A tyrosine on a strand of this target, a FERM domain-containing protein from Bilateria, offers its aromatic ring to the binder. Around it lie a leucine, a lysine and several small polar side chains.

The target sequence is: MEQAKLRFLKIIYEWPTFGSTFFEVKQTTEPTYPDIILIGINKQGVNILHPQTKDVLATHEFSELSNWSSGNTYFHLTIGNIMRKTKLLCETSQGYKMDDLITSYTDYIRNSTMKEKEREKFIL

The starting binder, a 76-residue helical miniprotein, is: SEESEEDEEEEIEIVLDIFDILSELRGLLRRGGASDSVIRLVDDSMDRAFAAFDDPEEVQRIAEEAIREVRRRLRN

Computed backbone of the complex, before any changes:
Amino acid sequence: MEQAKLRFLKIIYEWPTFGSTFFEVKQTTEPTYPDIILIGINKQGVNILHPQTKDVLATHEFSELSNWSSGNTYFHLTIGNIMRKTKLLCETSQGYKMDDLITSYTDYIRNSTMKEKEREKFIL
Amino acid sequence: SEESEEDEEEEIEIVLDIFDILSELRGLLRRGGASDSVIRLVDDSMDRAFAAFDDPEEVQRIAEEAIREVRRRLRN
Repeated sequence: MEQAKLRFLKIIYEWPTFGSTFFEVKQTTEPTYPDIILIGINKQGVNILHPQTKDVLATHEFSELSNWSSGNTYFHLTIGNIMRKTKLLCETSQGYKMDDLITSYTDYIRNSTMKEKEREKFIL
Repeated sequence: SEESEEDEEEEIEIVLDIFDILSELRGLLRRGGASDSVIRLVDDSMDRAFAAFDDPEEVQRIAEEAIREVRRRLRN
């Protein structure tokens, strides 16, 4: 009974990562995370995972991302607001791919939101 | 070392703030129609700043030079 509950909770907890593209990166800017982390990017957001256990360390919706950028050897990500921020500056060769993926999802969400506001305008 | 853990955390935060600033500058420049050469200046500066990550004074120097050079190029 207890083991079944734990497996069920683990399955539910891991669901936010469904359909993710995963990137293994090195970072030392968030001291509560290990030096090597997995960053999973999907339609729902950005998930931070432990590289060995695959435990989800954090889950973030795209609306929580305030800033990101990329270069040949790095990926930069700021999450949260002035009261609670997580800042990652990661060593990776895949920074441009991470940037493109996040930008594509955020643009898609922005366009979908604007369509909903346009429909609401025409209700009257 | 001469630095405490508290000072080291402040130095990392300075570097992170500089990356936030440069990233925002890059976005403003791109939306404002800046030339590819100006955008590349910022990109190259951010690559160099990352390579100097452990030296916050060098990161700050790189950022200040980049901003100064962007201002110079935009005046013309």

All structures here are computed, and the effect of each change is inferred from a prediction of the interface, never measured.

At the start, the binder's Phe19, Met46 and Phe50 pack against the target's Tyr74, while its Asp17 and Asp20 form salt bridges with the target's Lys87. Each candidate is compared with the parent sequence, the best design so far. Changes are always to the binder, and their contact partners belong to the target.

The first candidate changes leucine 16 to glutamine and methionine 46 to leucine. Leu16 packs against Thr29 and Lys87, and Met46 against Tyr74. Predicted affinity decreases sharply, and no reliable complex emerges. A polar amide may suit the first site poorly, or branched leucine may fit the ring less well than flexible methionine.

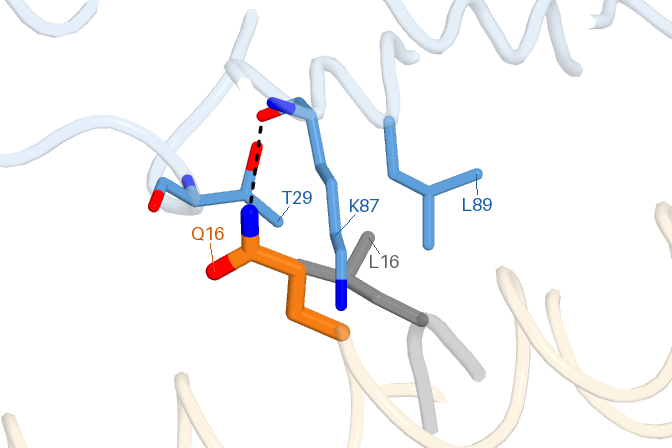
Leucine 16 to glutamine beside the target's Thr29, Lys87 and Leu89, with the old side chain gray, the new one orange and target residues blue. Only one of the repeated predictions is pictured each time, with dashes for its possible hydrogen bonds; the text follows the consensus of the predictions, so the two can differ.

Next come isoleucine 12 to phenylalanine, glutamate 24 to lysine and aspartate 47 to leucine. Ile12 rests on Thr29, Glu24 grazes Asn67, and Asp47 hydrogen-bonds to Asn72. By the model, this candidate is far less likely to bind, and its position is uncertain. Leucine's side chain cannot make the aspartate's hydrogen bonds, which is one possible cause.

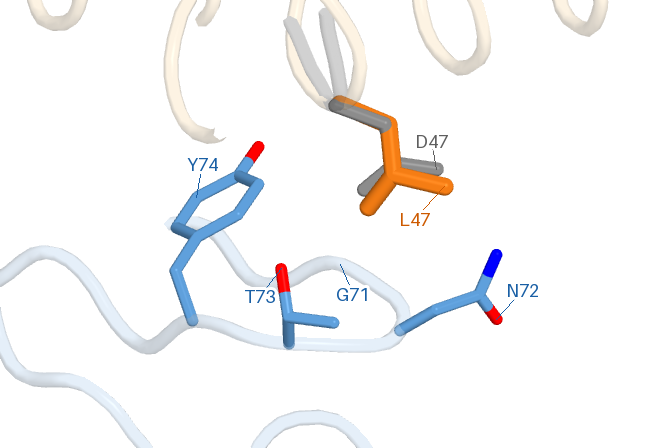
Aspartate 47 to leucine, with the target's Gly71, Asn72, Thr73 and Tyr74.

Another candidate combines leucine 16 to methionine, serine 23 to tyrosine, glutamate 24 to leucine and phenylalanine 53 to tryptophan. Ser23 hydrogen-bonds to Asn67 and the Trp68 backbone, and Phe53 lies against Thr29 and Leu89. The set is predicted to destabilize the complex severely, leaving no trustworthy arrangement. Tyrosine is much bulkier than serine and may crowd the strand.

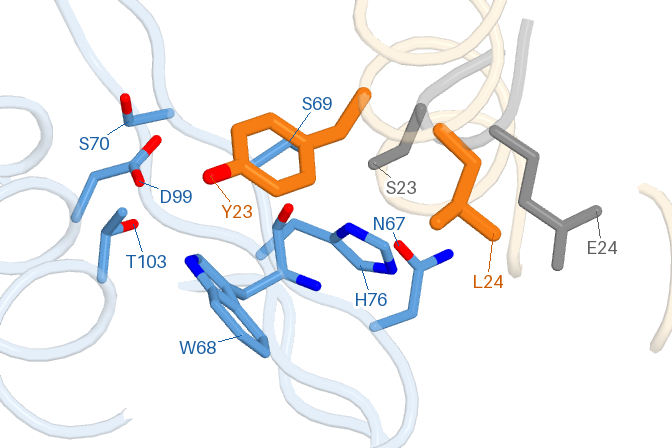
Serine 23 to tyrosine and glutamate 24 to leucine, near the target's Asn67, Trp68, Ser69 and His76.

Valine 15 to leucine, leucine 16 to isoleucine and aspartate 20 to threonine follow. Val15 only brushes Leu89, whereas Asp20 hydrogen-bonds to Asn67, His76 and Thr78 besides pairing with Lys87. These changes are expected to reduce affinity greatly, and the binder finds no convincing placement. Short, neutral threonine probably cannot sustain the carboxylate's network.

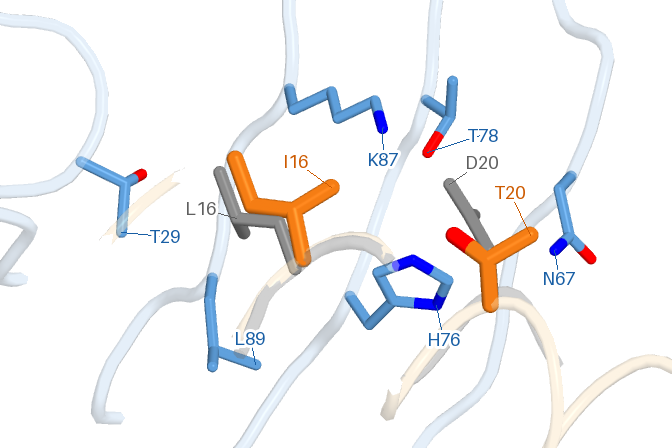
Aspartate 20 to threonine and leucine 16 to isoleucine, near the target's Thr29, Asn67, His76, Thr78 and Lys87.

The next candidate has glutamate 13 to glutamine, leucine 16 to isoleucine, phenylalanine 19 to tyrosine and phenylalanine 50 to tyrosine. Glu13 has no lasting contact here. Both rings touch Tyr74 and Leu89, with Phe19 also reaching His76 and Phe50 reaching Thr73, Cys90 and Glu91. The combination is predicted to be very harmful, with no dependable complex. The added hydroxyls may lack room or partners, though Leu16 is again replaced too.

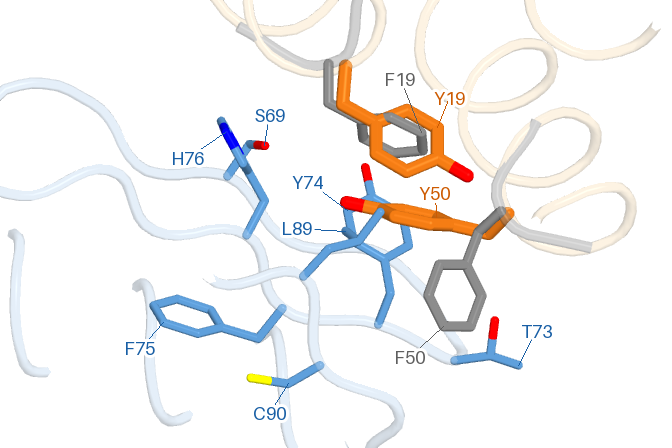
Phenylalanines 19 and 50 to tyrosine, beside the target's Tyr74, His76 and Leu89.

Serine 23 to alanine is then paired with aspartate 47 to glutamate, altering the residues that hydrogen-bond to Asn67 and Trp68, and to Asn72. Predicted affinity increases, and this becomes the parent sequence. Ala23 keeps only light contacts. Glu47 packs along Gly71, Asn72 and Tyr74, and hydrogen-bonds to Thr73 and the backbone of both Asn72 and Thr73. Its extra methylene plausibly brings the carboxylate further into this loop, although alanine may also help by favoring the helix.

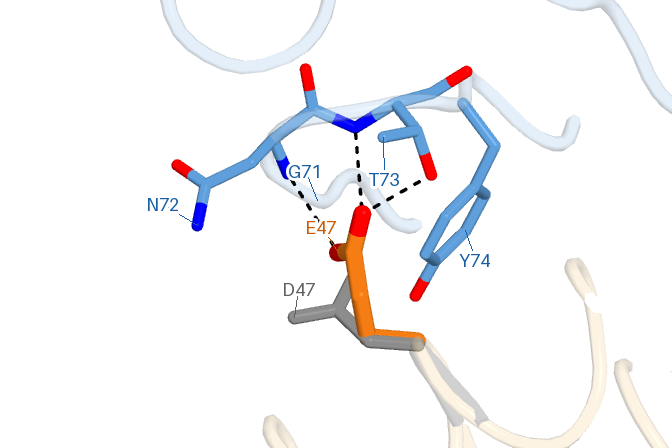
Aspartate 47 to glutamate, with the target's Gly71, Asn72, Thr73 and Tyr74.

Leucine 16 to glycine, aspartate 20 to serine, phenylalanine 50 to valine and phenylalanine 53 to lysine together alter contacts with Thr29, Lys87, Tyr74 and Leu89. The model finds binding much less likely and cannot place the binder with confidence. Removing so much nonpolar surface along with a salt bridge probably undermines several anchors at once.

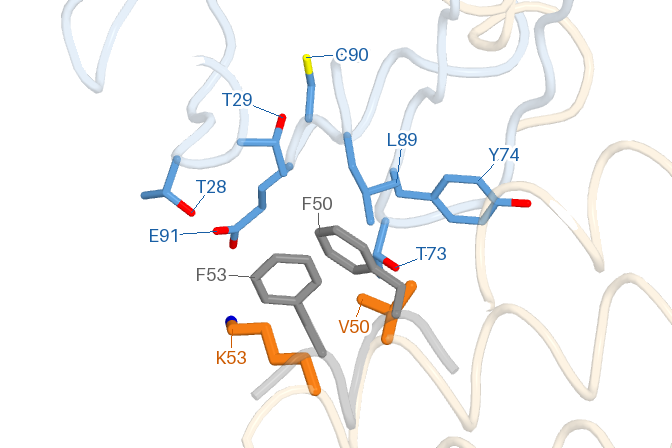
Phenylalanine 50 to valine and phenylalanine 53 to lysine, near the target's Thr29, Tyr74, Leu89 and Glu91.

The following candidate tries leucine 16 to valine, glutamate 24 to glycine and glutamate 47 to phenylalanine, at positions facing Thr29 and Lys87, Asn67, and the Asn72 loop respectively. Predicted affinity falls steeply, and the arrangement is unresolved. A phenyl ring cannot replace the hydrogen bonds of Glu47, and valine and glycine may both weaken the first helix.

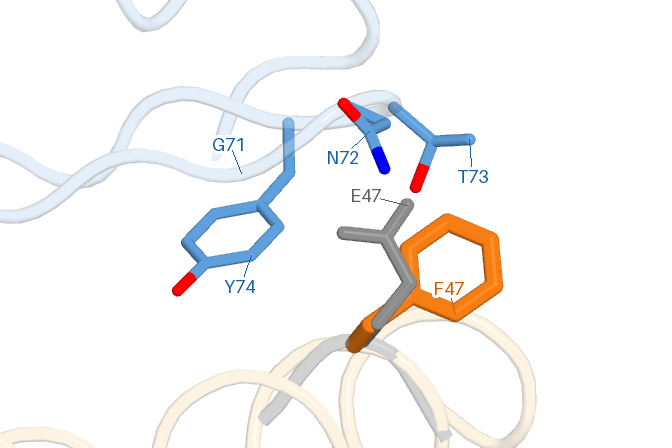
Glutamate 47 to phenylalanine, with the target's Gly71, Asn72, Thr73 and Tyr74.

Glycine 27 to arginine and proline 56 to alanine change two residues with no steady target contact. The pair is expected to reduce affinity. Arg27 gains hydrogen bonds to Asn67 and the Trp68 backbone, but Phe53 loses its packing on Thr29. Perhaps removing the proline shifts the neighboring loop that holds Phe53.

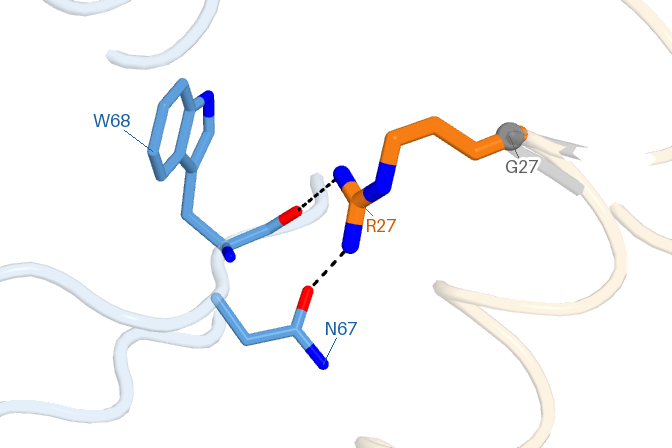
Glycine 27 to arginine, near the target's Asn67 and Trp68.

Next, arginine 30 to valine accompanies phenylalanine 53 to arginine. Arg30 does not engage the target, while Phe53 packs on Thr29 and Leu89. This is predicted to stabilize the complex, and both changes are kept. Val30 also makes no steady contact, but Arg53 forms a salt bridge with Glu91. That charge pairing is the likelier source of the gain.

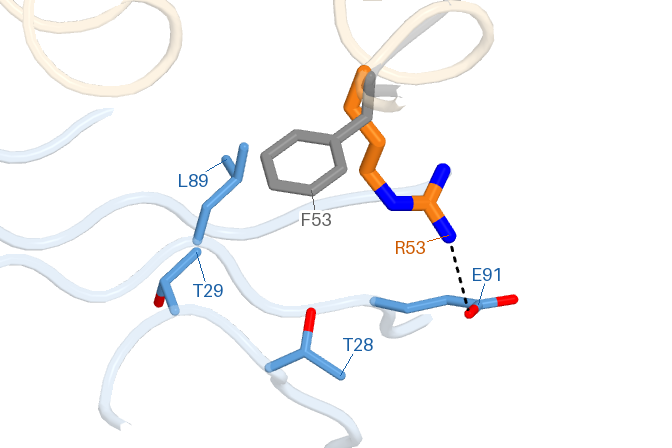
Phenylalanine 53 to arginine, with the target's Thr29, Leu89 and Glu91.

Glycine 27 to arginine returns, now with leucine 28 to serine, arginine 40 to glutamine and aspartate 55 to asparagine. None of the original residues holds a target contact. The set is predicted to be helpful and enters the parent sequence. Only Arg27 reaches the target, again bonding to Asn67 and the Trp68 backbone. The same bonds appeared in a candidate that fared worse, so the accompanying changes or the different parent probably matter.

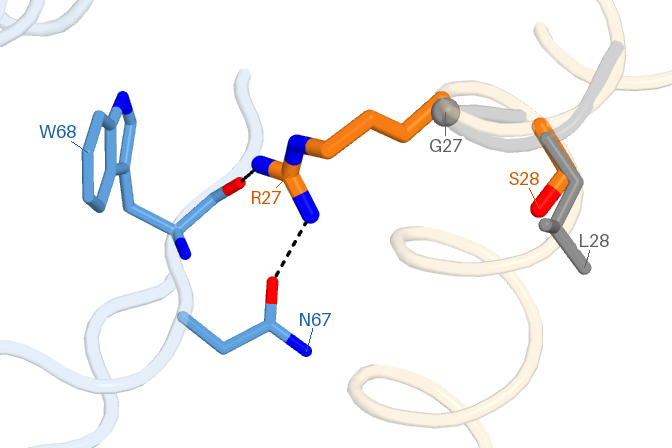
Glycine 27 to arginine and leucine 28 to serine, with the target's Asn67 and Trp68.

Then come glutamate 13 to serine, aspartate 17 to arginine and methionine 46 to phenylalanine. In this parent both acids form salt bridges with Lys87, and Met46 still lies on Tyr74. A large drop in affinity is predicted. Phe46 packs on Ser69 and Tyr74, but Ser13 loses contact and Arg17 only skims Lys87. Losing both bridges and placing a positive charge beside the lysine likely explains much of the drop.

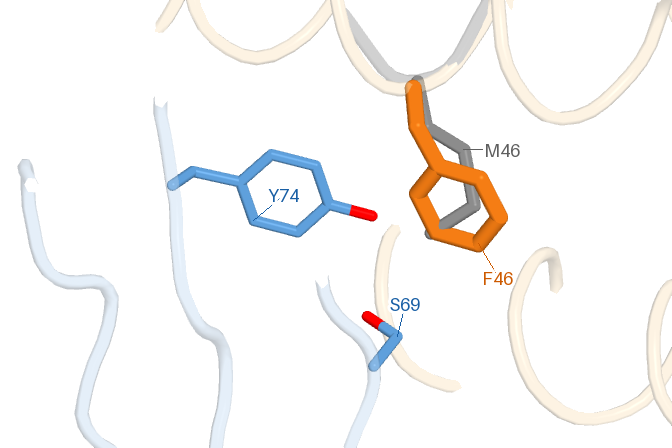
Methionine 46 to phenylalanine, beside the target's Ser69 and Tyr74.

Glutamate 24 to aspartate, leucine 25 to phenylalanine and valine 38 to threonine are tried together. Of the old residues, only Glu24 meets the target, lightly at Asn67. The changes are expected to enhance affinity and are carried forward. Asp24 now hydrogen-bonds to Asn67, suggesting that the shorter acid positions its carboxylate better. Phe25 and Thr38 stay clear of the target but could act through the binder's fold.

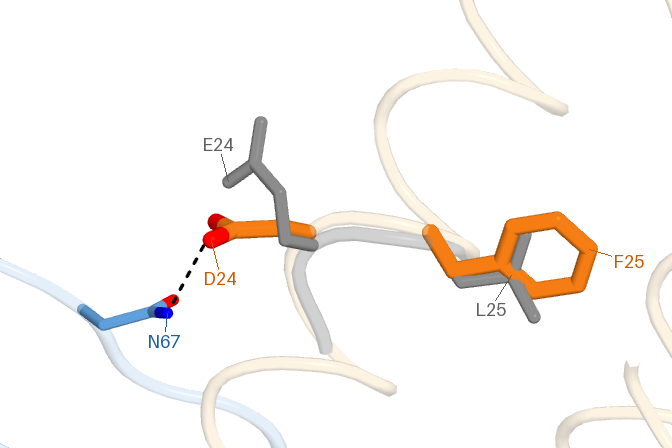
Glutamate 24 to aspartate and leucine 25 to phenylalanine, with the target's Asn67.

Glutamate 6 to alanine and aspartate 54 to arginine replace two acids that lack stable target contacts. The pair is predicted to be harmless but brings no clear gain, so the parent sequence stays. Neither new residue engages the target, which fits the neutral result.

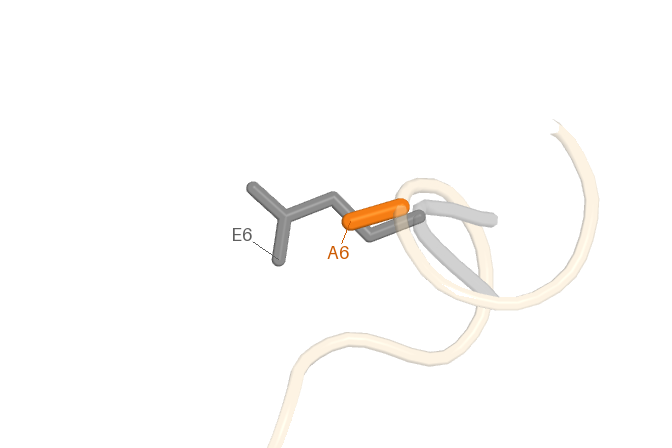
Glutamate 6 to alanine, with no target residue near enough to be drawn.

Another candidate makes leucine 16 to threonine and aspartate 20 to histidine. Both original residues touch Lys87; Leu16 also meets Thr29, and Asp20 bonds to Asn67, His76 and Thr78. By the model, it is less likely to bind. Thr16 keeps both of leucine's partners, while His20 retains only Asn67, so the broken polar network is the probable cost.

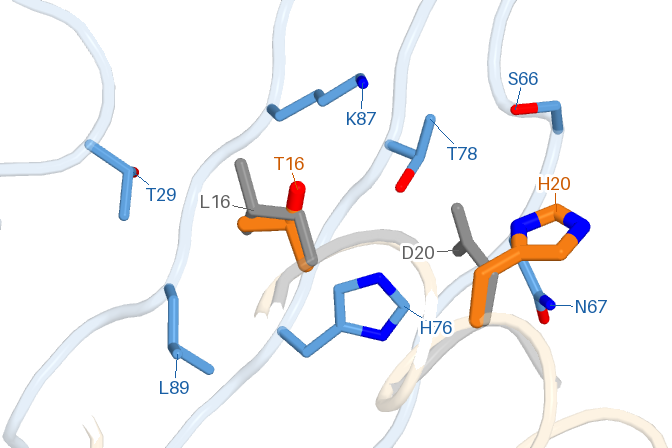
Aspartate 20 to histidine and leucine 16 to threonine, near the target's Thr29, Asn67, His76, Thr78 and Lys87.

Glutamate 3 to leucine, arginine 27 to glutamine, glutamate 47 to asparagine and alanine 66 to valine make up the next candidate. Arg27 bonds to Asn67 and Trp68, Glu47 holds the Asn72 loop, and the other two have no lasting contacts. Predicted affinity decreases. Gln27 loses touch with the target, Asn47 keeps only a bond to the Asn72 backbone, and Asp20 gives up a hydrogen bond to Asn67. The shorter, neutral amides seem to lack the necessary reach.

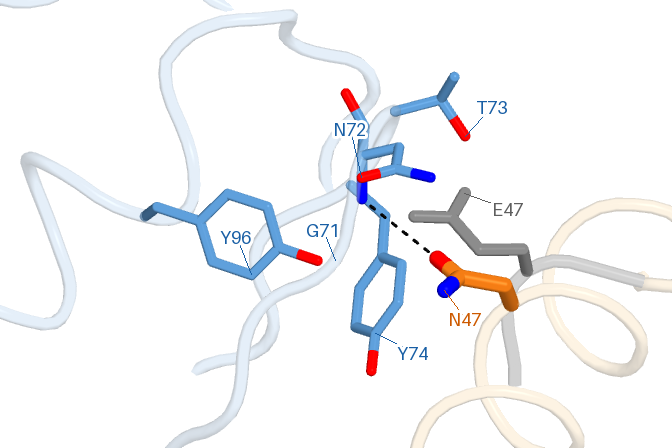
Glutamate 47 to asparagine, with the target's Gly71, Asn72, Thr73 and Tyr74.

The best design overall is the parent sequence that gained Asp24, Phe25 and Thr38. It also carries Ala23, Arg27, Ser28, Val30, Gln40, Glu47, Arg53 and Asn55. Its modelled interface is confident, and it is predicted to bind far better than the start.

Its sequence is: SEESEEDEEEEIEIVLDIFDILADFRRSLVRGGASDSTIQLVDDSMERAFAARDNPEEVQRIAEEAIREVRRRLRN

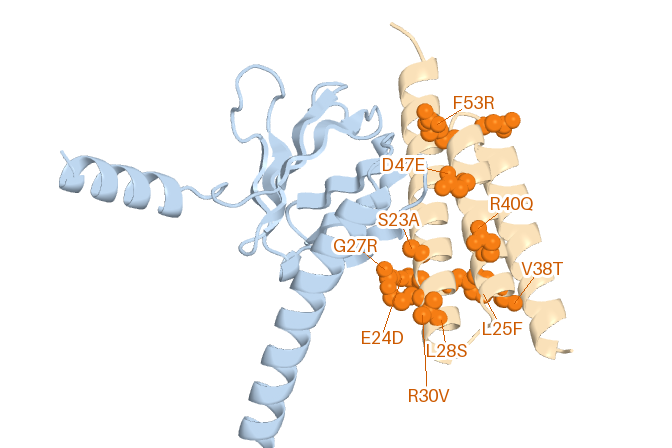
The final complex, with the target pale blue, the binder pale orange and side chains that differ from the start as orange spheres.

For this target, the predictions favor a nonpolar center ringed by well-placed charges, though no change was tested alone. The binder's Phe19, Met46 and Phe50 cover the target's Tyr74, with both rings also on Leu89, while its Ile12 and Leu16 rest on the target's Thr29. Acids at binder positions 13, 17 and 20 surround the target's Lys87, and Asp20 also ties in Asn67, His76 and Thr78.

At the edges, the predictions favor a small residue at binder position 23, aspartate at 24 and arginine at 27 by the target's Asn67, glutamate at 47 for its Asn72 loop, and arginine at 53 opposite its Glu91. They argue against replacing Leu16 or Asp20, altering the two central phenylalanines, putting a nonpolar side chain at 47, or bringing positive charge toward the target's Lys87.